# Shaping a minibinder around a tryptophan loop

A tryptophan sits in a loop at the middle of this binding site, with phenylalanines nearby and a run of acidic residues along one side. The target is an SRPBCC domain-containing protein from Gammaproteobacteria, and its partner here was a 76-residue helical minibinder.

Target sequence: MEFFAEIQNVDLDADGLKHLLKIENLASLCDSISTVVSHGEDGGVMFCIWGEFEVRRDEIRYGVRFSLPNCPNALAWTVTFDEASKSAVIHCTIDRKEHDEDFVASIREFVDGWSEGILKASRNNT

Starting binder: GLAEAQRTVRRNIKFQKLMYGAGSTLEEAANRIFDAYLANAALPRDPEKKEAFKLEARVAREFAKEHGLKLLNDNQ

The predicted pose of the binder on its target:
């Protein structure tokens, strides 16, 4: 399954997104992430809407990819900057073909839950 | 409040089970979520978050009792 969201009017570029999107900031950036339990350079542990998971961060050409290495369904998402539209794009994938409406809604909620945090953090750069 | 914590706990346990996929049991998911609430409540962090995790752990215990599940690290 794949899920998309677009965050309009982000006052950052790809390098700004890479600087902002660190594991230590995840709880302030996404409504569905309640706490970051631990973090390092490329990995950490977070508590989110689906419970507690290890999270990995990898930089990509126009942003950041996050993945859950201990998740059998291989949930992962990218946050990338689209220069043409001046927007941030959230792209989430999961290998499960789940039809449980509440579970699908939880992934939609997760993907839609980045906009307020990213916009607020982009305005609070010093 | 209590009603919000009950909804959160039920969702966390259900989604933990679904995220772990086929072969994951309700009891295993409840244990993982309960253990995570206890661990997060023990961290020296935001008092509001600490109290929320404490309430959620209590609600998770009640959920387990309601569903006949055994929580391995329940020391009450």
């Amino acid at each position: 399954m794949e899920f998309f969201a677009e965050i309009q009017n982000v006052d950052l570029d790809a390098d700004g997104l890479k600087h902002l999107l660190k594991i230590e900031n995840l709880a302030s950036l996404c409504d569905s992430i309640s706490t970051v339990v631990s973090h390092g350079e490329d990995g950490g542990v977070m508590f989110c809407i689906w419970g507690e998971f290890e999270v990995r961060r990898d930089e990509i050409r126009y942003g950041v990819r996050f993945s859950l290495p201990n998740c059998p369904n291989a949930l992962a998402w990218t946050v990338t900057f689209d220069e043409a539209s001046k927007s941030a794009v959230i792209h989430c994938t999961i290998d499960r073909k789940e039809h449980d409406e509440d579970f699908v809604a939880s992934i939609r909620e997760f993907v839609d839950g980045w906009s307020e945090g990213i916009l607020k953090a982009s305005r609070n750069n010093t | 409040g209590l009603a919000e914590a009950q909804r959160t706990v039920r969702r966390n346990i259900k989604f933990q089970k679904l995220m772990y996929g086929a072969g994951s049991t309700l009891e295993e998911a409840a244990n993982r979520i309960f253990d995570a609430y206890l661990a997060n409540a023990a961290l020296p962090r935001d008092p509001e978050k600490k109290e929320a995790f404490k309430l959620e752990a209590r609600v998770a215990r009640e959920f387990a009792k309601e569903h006949g599940l055994k929580l391995l690290n329940d020391n009450q």

All structures and outcomes below came from computational predictions of the interface, not from measurements.

In the starting model, the binder's first helix laid F15 and M19 against that tryptophan, target W50, while its second and third helices covered target F47. Both chains have an F53, so watch whose is meant. Each variant was made from the incumbent, the best binder up to that point, and compared with it.

## 1. F53L

F53L was flagged as probably looser than the incumbent in the prediction. Binder F53, on helix 3, had rested against target T35 and F47, whereas leucine found no steady partner. Binder N12 also lost target F47, and binder N40 lost its hydrogen bond to target E52, suggesting that the larger ring supported the surrounding patch.

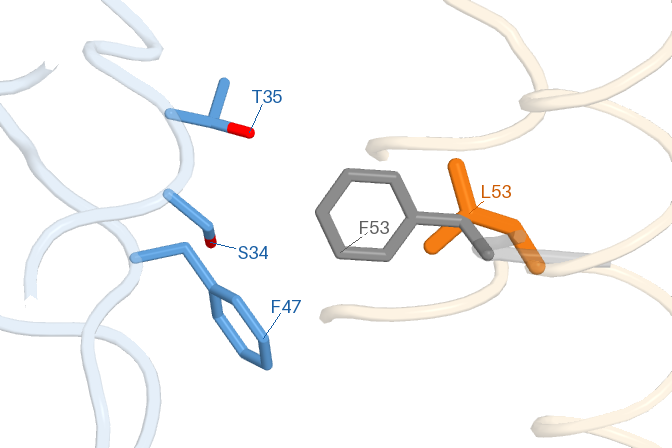
F53L beside target S34, T35 and F47, with the old side chain gray, the new one orange and target residues blue. Here and below, any dashes link polar atoms that lie close in one sampled model; the text follows the consensus of the predictions, so the two can differ.

## 2. Q16M

With Q16M, the predicted result was a loss of binding. On helix 1, glutamine had touched target F53, and methionine kept that contact while adding target G51. The contacts alone did not explain the decline.

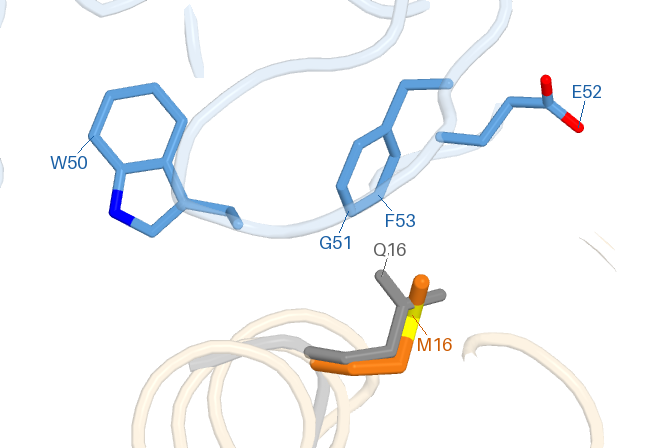
Q16M near target W50, G51, E52 and F53.

## 3. A22E + K49Y

A22E + K49Y in the binder left modelled binding about as it was, and neither was kept. Loop position 22 made no steady target contact in either form, while position 49, on helix 3, only grazed target S34 as lysine or tyrosine.

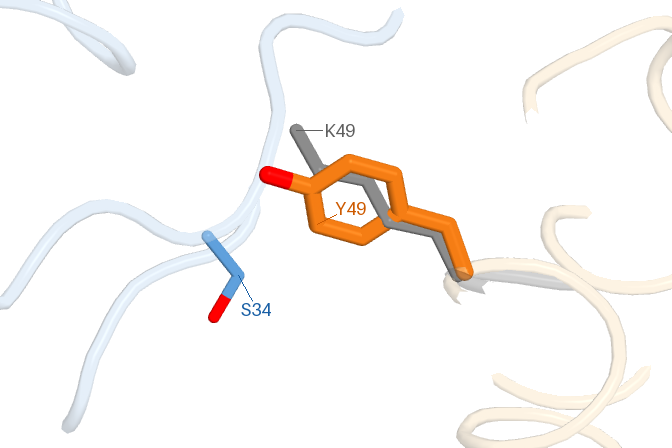
K49Y beside target S34.

## 4. G21V

G21V was predicted to be detrimental relative to the incumbent. The loop glycine had brushed target N73 and R96. Valine instead formed a backbone-to-backbone hydrogen bond with target N70, which binder Y20 also engaged. However, binder Q16 left target F53, and binder M19 lost its backbone bond to target N73. The rearrangement apparently cost more than it returned.

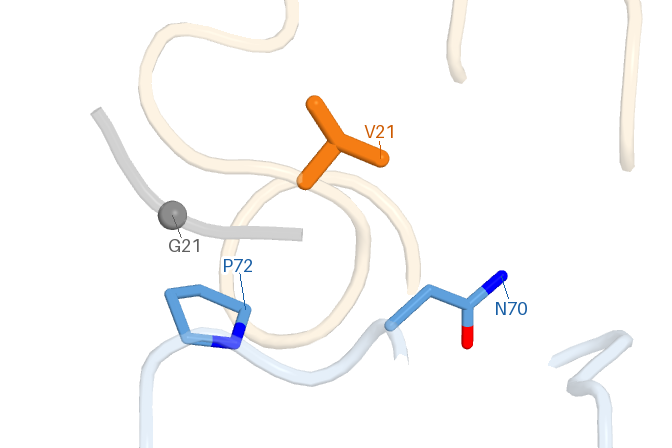
G21V near target N70 and P72, with the old binder laid onto the new pose.

## 5. F15H + Q16E

The prediction marked F15H + Q16E as probably looser. Binder F15 had nestled among target I49, W50, D102, F103 and S106. Histidine gained a hydrogen bond to D102 but gave up I49 and S106, while glutamate at position 16 lost target F53. Extra polarity may have suited this largely hydrophobic patch poorly, though neither mutation was isolated.

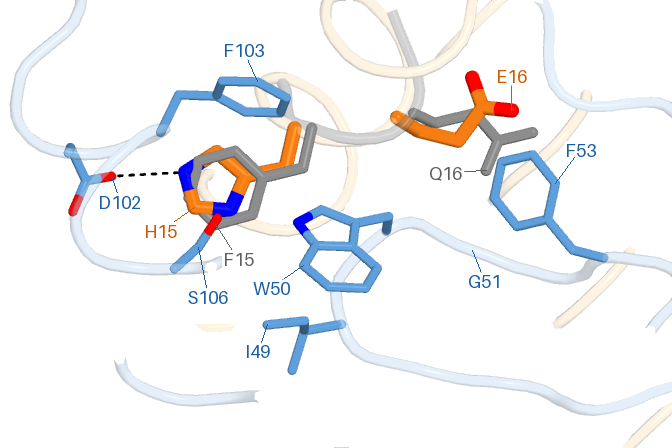
F15H + Q16E among target I49, W50, F53, D102 and F103.

## 6. F15N + L43P

Were the binder to take on F15N + L43P, the expected result would be weaker binding. Asparagine touched target W50 and hydrogen-bonded to the I49 backbone, but no longer reached the target helix carrying F103 and S106. Binder N12 lost its own bond to target I49, and binder K14 its salt bridge to target D100. In a binder loop, proline removed a faint contact with target V37.

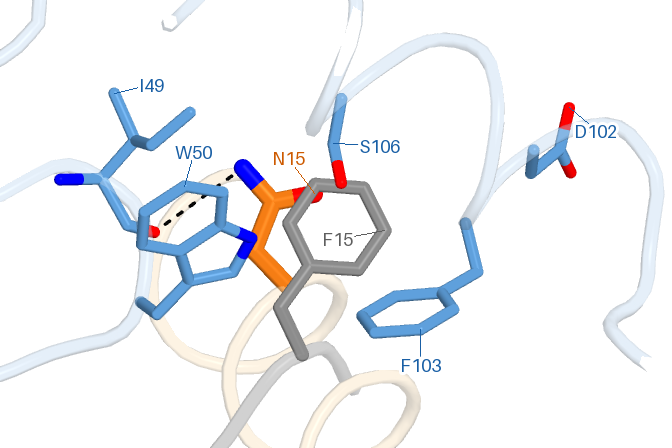
F15N beside target I49, W50, D102, F103 and S106.

## 7. N12W

N12W in the binder greatly weakened predicted binding. This helix 1 asparagine had leaned on target F47 and hydrogen-bonded to the backbone of target I49. Tryptophan may have been too bulky and rigid for the spot, but the variant could not be placed reliably enough to tell.

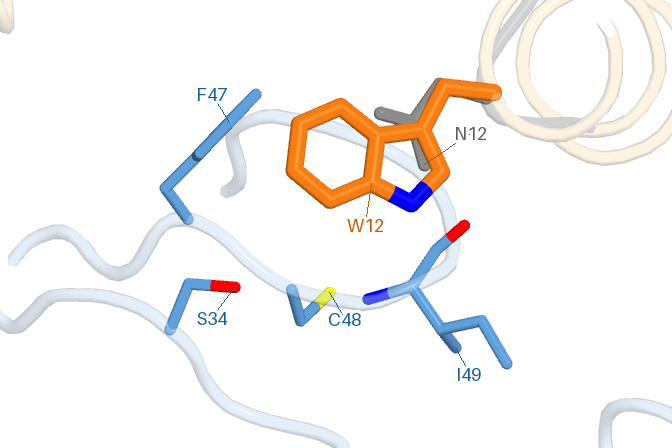
N12W near target S34, F47, C48 and I49.

## 8. F15L + Q16F

F15L + Q16F was likely detrimental, according to the prediction. Leucine retained target W50, F103 and S106 but dropped I49 and D102, while position 16 moved from target F53 to W50 and G51. Binder A36 and N40, on helix 2, both lost target E52. Either mutation could have been responsible.

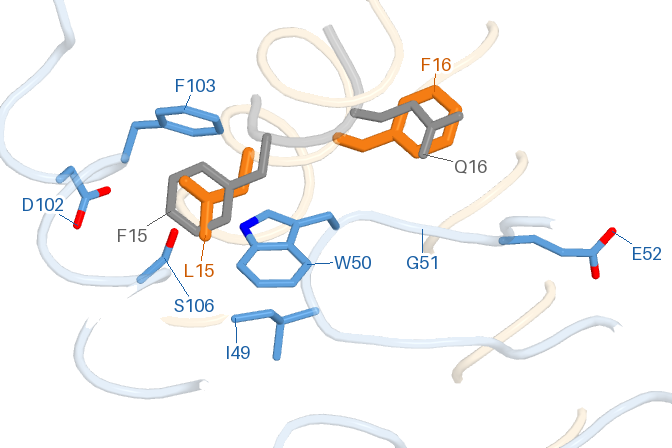
F15L + Q16F among target W50, G51, F103 and S106.

## 9. N12G + Y20M

N12G + Y20M was flagged as far looser in the model. Glycine gave up the packing against target F47 and the bond to target I49, merely skimming W50. Methionine lost the tyrosine's contact with target F53 and hardly reached P72. The backbones of binder L18 and M19 also let go of target R96 and N73, respectively.

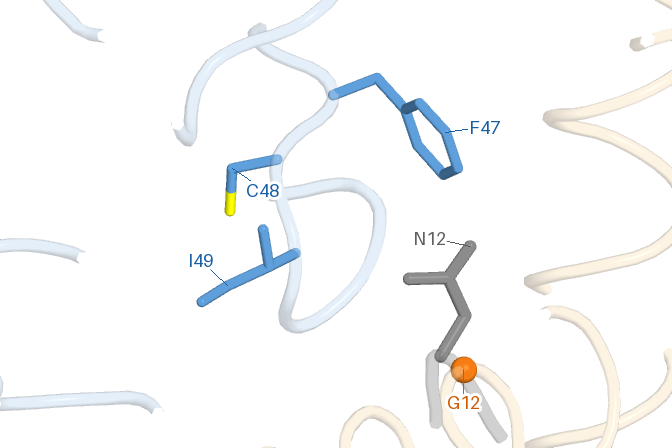
N12G beside target F47, C48 and I49.

## 10. M19V + K49Y

Taking on M19V + K49Y brought a large predicted loss of binding, with no dependable placement on the target. Binder M19 had reached into a pocket lined by target W50, F53, C71, L75 and F103. Since K49Y had been tolerated in variant 3, the likelier cause was valine, a short, branched side chain with less reach.

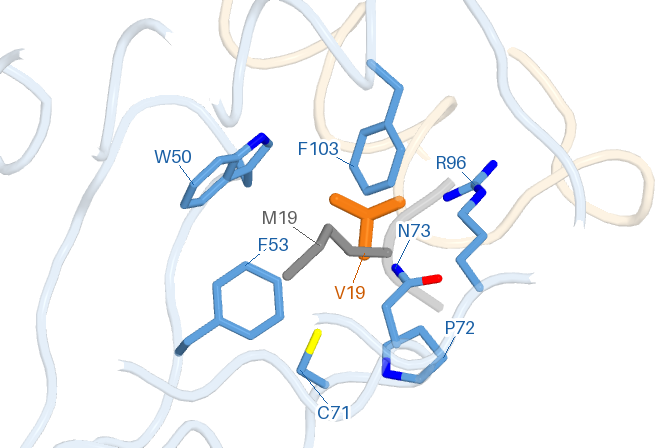
M19V among target W50, F53, C71, N73 and F103.

## 11. F15L + N40S

F15L + N40S left computed binding essentially unchanged, so the incumbent stayed. Leucine held the phenylalanine's partners except target D102. On helix 2, serine bonded to target T35 where asparagine had bonded to E52. Both mutations may have been neutral, or their effects may have cancelled.

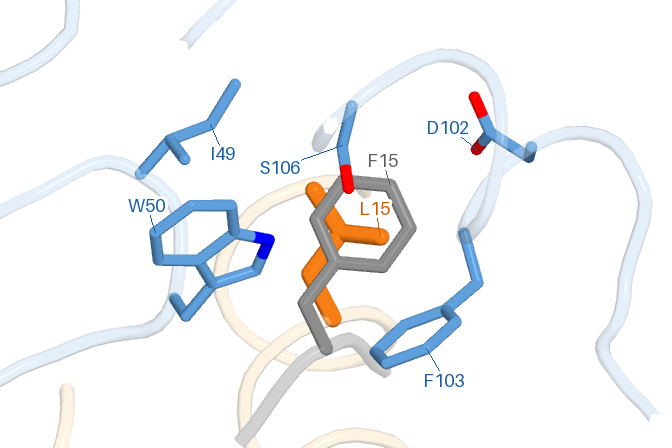
F15L beside target I49, W50, D102, F103 and S106.

## 12. K14Y + G21W

K14Y + G21W was predicted to be severely detrimental. Tyrosine removed the positive charge that had paired helix 1 with target D100 and D102, while tryptophan put bulk into the loop near target N73 and R96. Either could plausibly hurt, but the modelled complex was too uncertain to interpret.

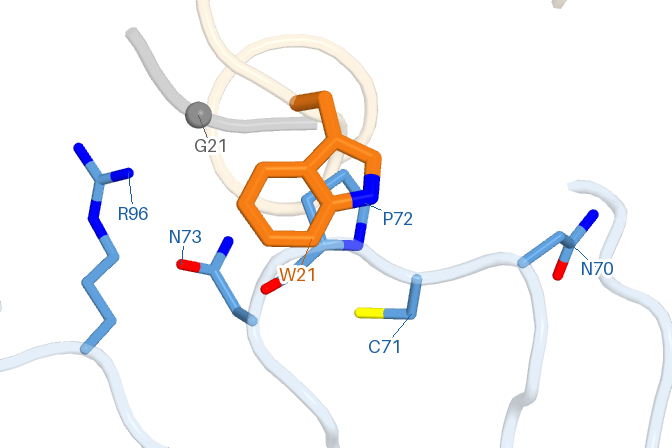
G21W near target N70, P72, N73 and R96, with the variant laid onto the earlier design's pose.

## 13. M19E

The model marked M19E as probably far looser than the incumbent. Glutamate still touched target W50, F53 and F103 and added a hydrogen bond to N73, but lost C71 and L75. Burying a negative charge among aromatic rings probably cost much more than that bond could repay.

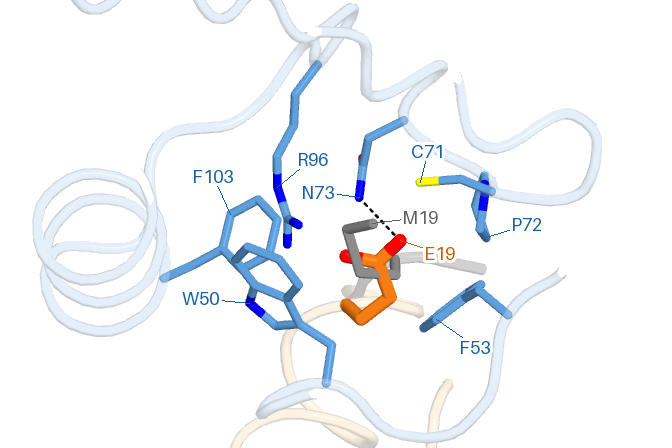
M19E among target W50, F53, P72, N73 and F103.

## 14. N12E

Were the binder to carry N12E, binding would be expected to fall. Glutamate only glanced off target F47 and I49, losing the asparagine's packing and hydrogen bond. A carboxylate cannot donate a hydrogen bond to a backbone carbonyl, which may explain the loss.

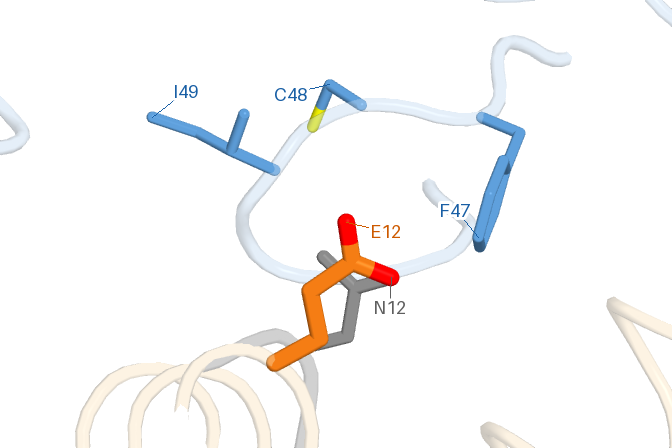
N12E beside target F47, C48 and I49.

## 15. N12R + P44D

N12R + P44D in the binder strengthened predicted binding, and this variant became the incumbent. Arginine kept target F47, added G51 and bonded to the backbone of C48 instead of I49. Binder R11 also gained a salt bridge to target D102. Loop position 44 had no steady contact before or after, so arginine, a flexible hydrogen-bond donor, offered the more visible explanation, although its effect was not isolated.

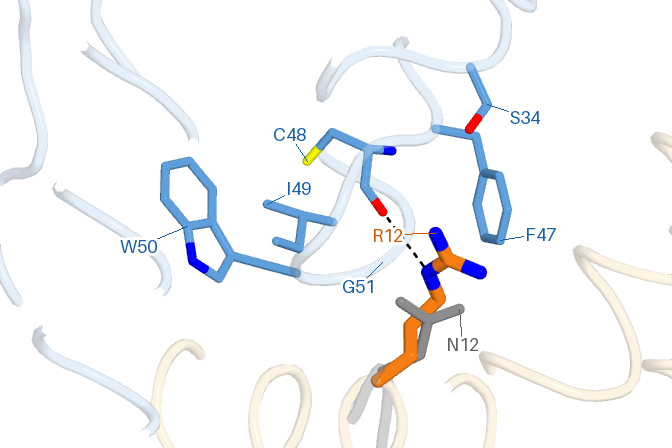
N12R near target F47, C48, I49 and G51.

## 16. F15L

F15L alone was predicted to be beneficial relative to the new incumbent, and was carried forward. Leucine kept target I49, W50, F103 and S106 while releasing D102. Binder K14 lost its salt bridge to that aspartate, but binder Q16 gained a bond to the target W50 backbone and binder M19 reached target I94.

The smaller hydrophobic side chain may have let its neighbours settle in. In variants 8 and 11, the same mutation had come with other changes and without N12R + P44D, so context probably mattered.

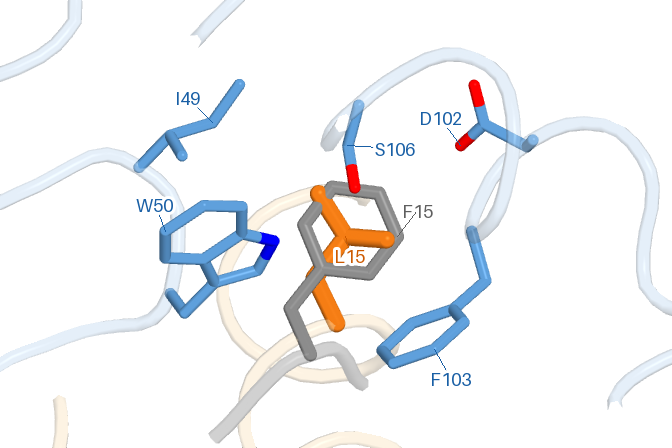
F15L among target I49, W50, D102, F103 and S106.

## 17. K14R

K14R came out of the prediction as probably indistinguishable from the incumbent, and lysine stayed. Both side chains formed a salt bridge with target D100, suggesting that either positive group could serve.

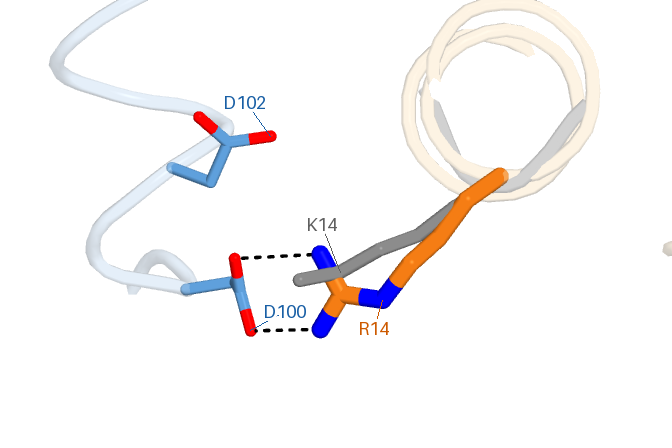
K14R beside target D100 and D102.

## 18. Q16N + R45I

With Q16N + R45I, the computed result was improved binding, and both were kept. The shorter asparagine preserved the hydrogen bond to the target W50 backbone. Isoleucine gave up the loop arginine's contacts with target T35, V36 and V37, while binder N40 gained a bond to target E52. That trade did not clearly explain the gain, and neither mutation could be credited alone.

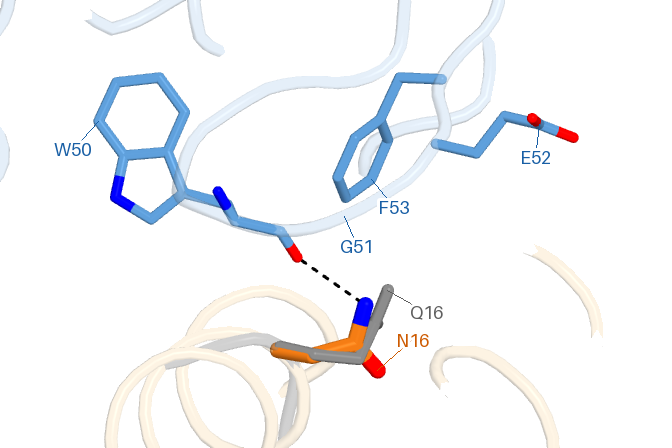
Q16N near target W50, G51, E52 and F53.

## 19. R12K + Y20F

R12K + Y20F left predicted binding about the same and was not adopted. Lysine reproduced the arginine's packing against target F47 and its bond to the C48 backbone. Phenylalanine, like tyrosine, lay against target F53 and P72, so the hydroxyl seemed dispensable.

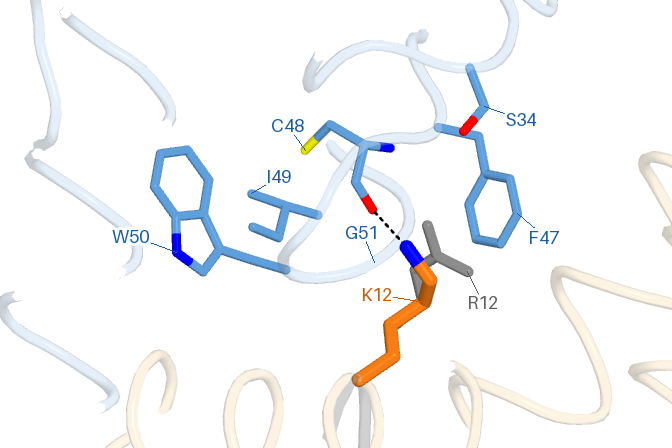
R12K beside target F47, C48, I49 and W50.

## What this target wants from a binder

The best design carried N12R + F15L + Q16N + P44D + R45I. It had a confidently modelled interface and was predicted to bind far better than the start.

Final binder: GLAEAQRTVRRRIKLNKLMYGAGSTLEEAANRIFDAYLANAALDIDPEKKEAFKLEARVAREFAKEHGLKLLNDNQ

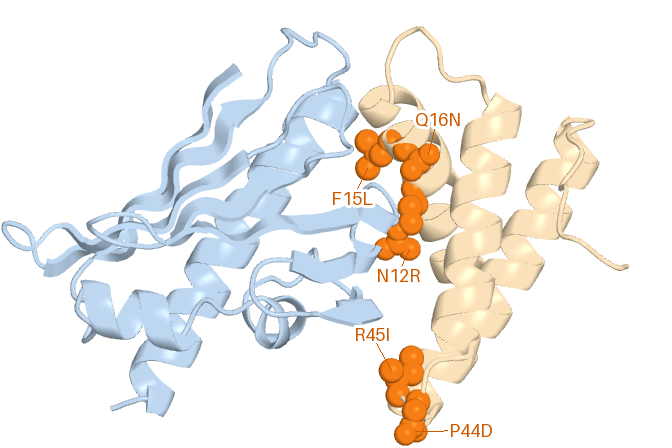
The final complex, with the target pale blue, the binder pale orange and side chains that differ from the start as orange spheres.

The predictions favored an interface carried by binder helix 1, with methionine at 19 reaching into the aromatic pocket and a hydrophobic residue at 15, leucine in the best design, against target W50 and F103. Around that core, they favored hydrogen bonds to the target backbone, from arginine or lysine at 12 and an amide at 16. The best design also kept positive charges at 11 and 14 facing the acidic edge, an aromatic ring at 20, and binder A36, Y37, N40 and F53 over target F47.

The changes to avoid, by these predictions, were an acidic or short, branched residue at binder position 19, tryptophan or glutamate at 12, methionine at 16, leucine at 53 and added bulk at glycine 21. Polar residues at 15, glycine at 12 and glutamate or phenylalanine at 16 also fared poorly, though each was tried only alongside another mutation.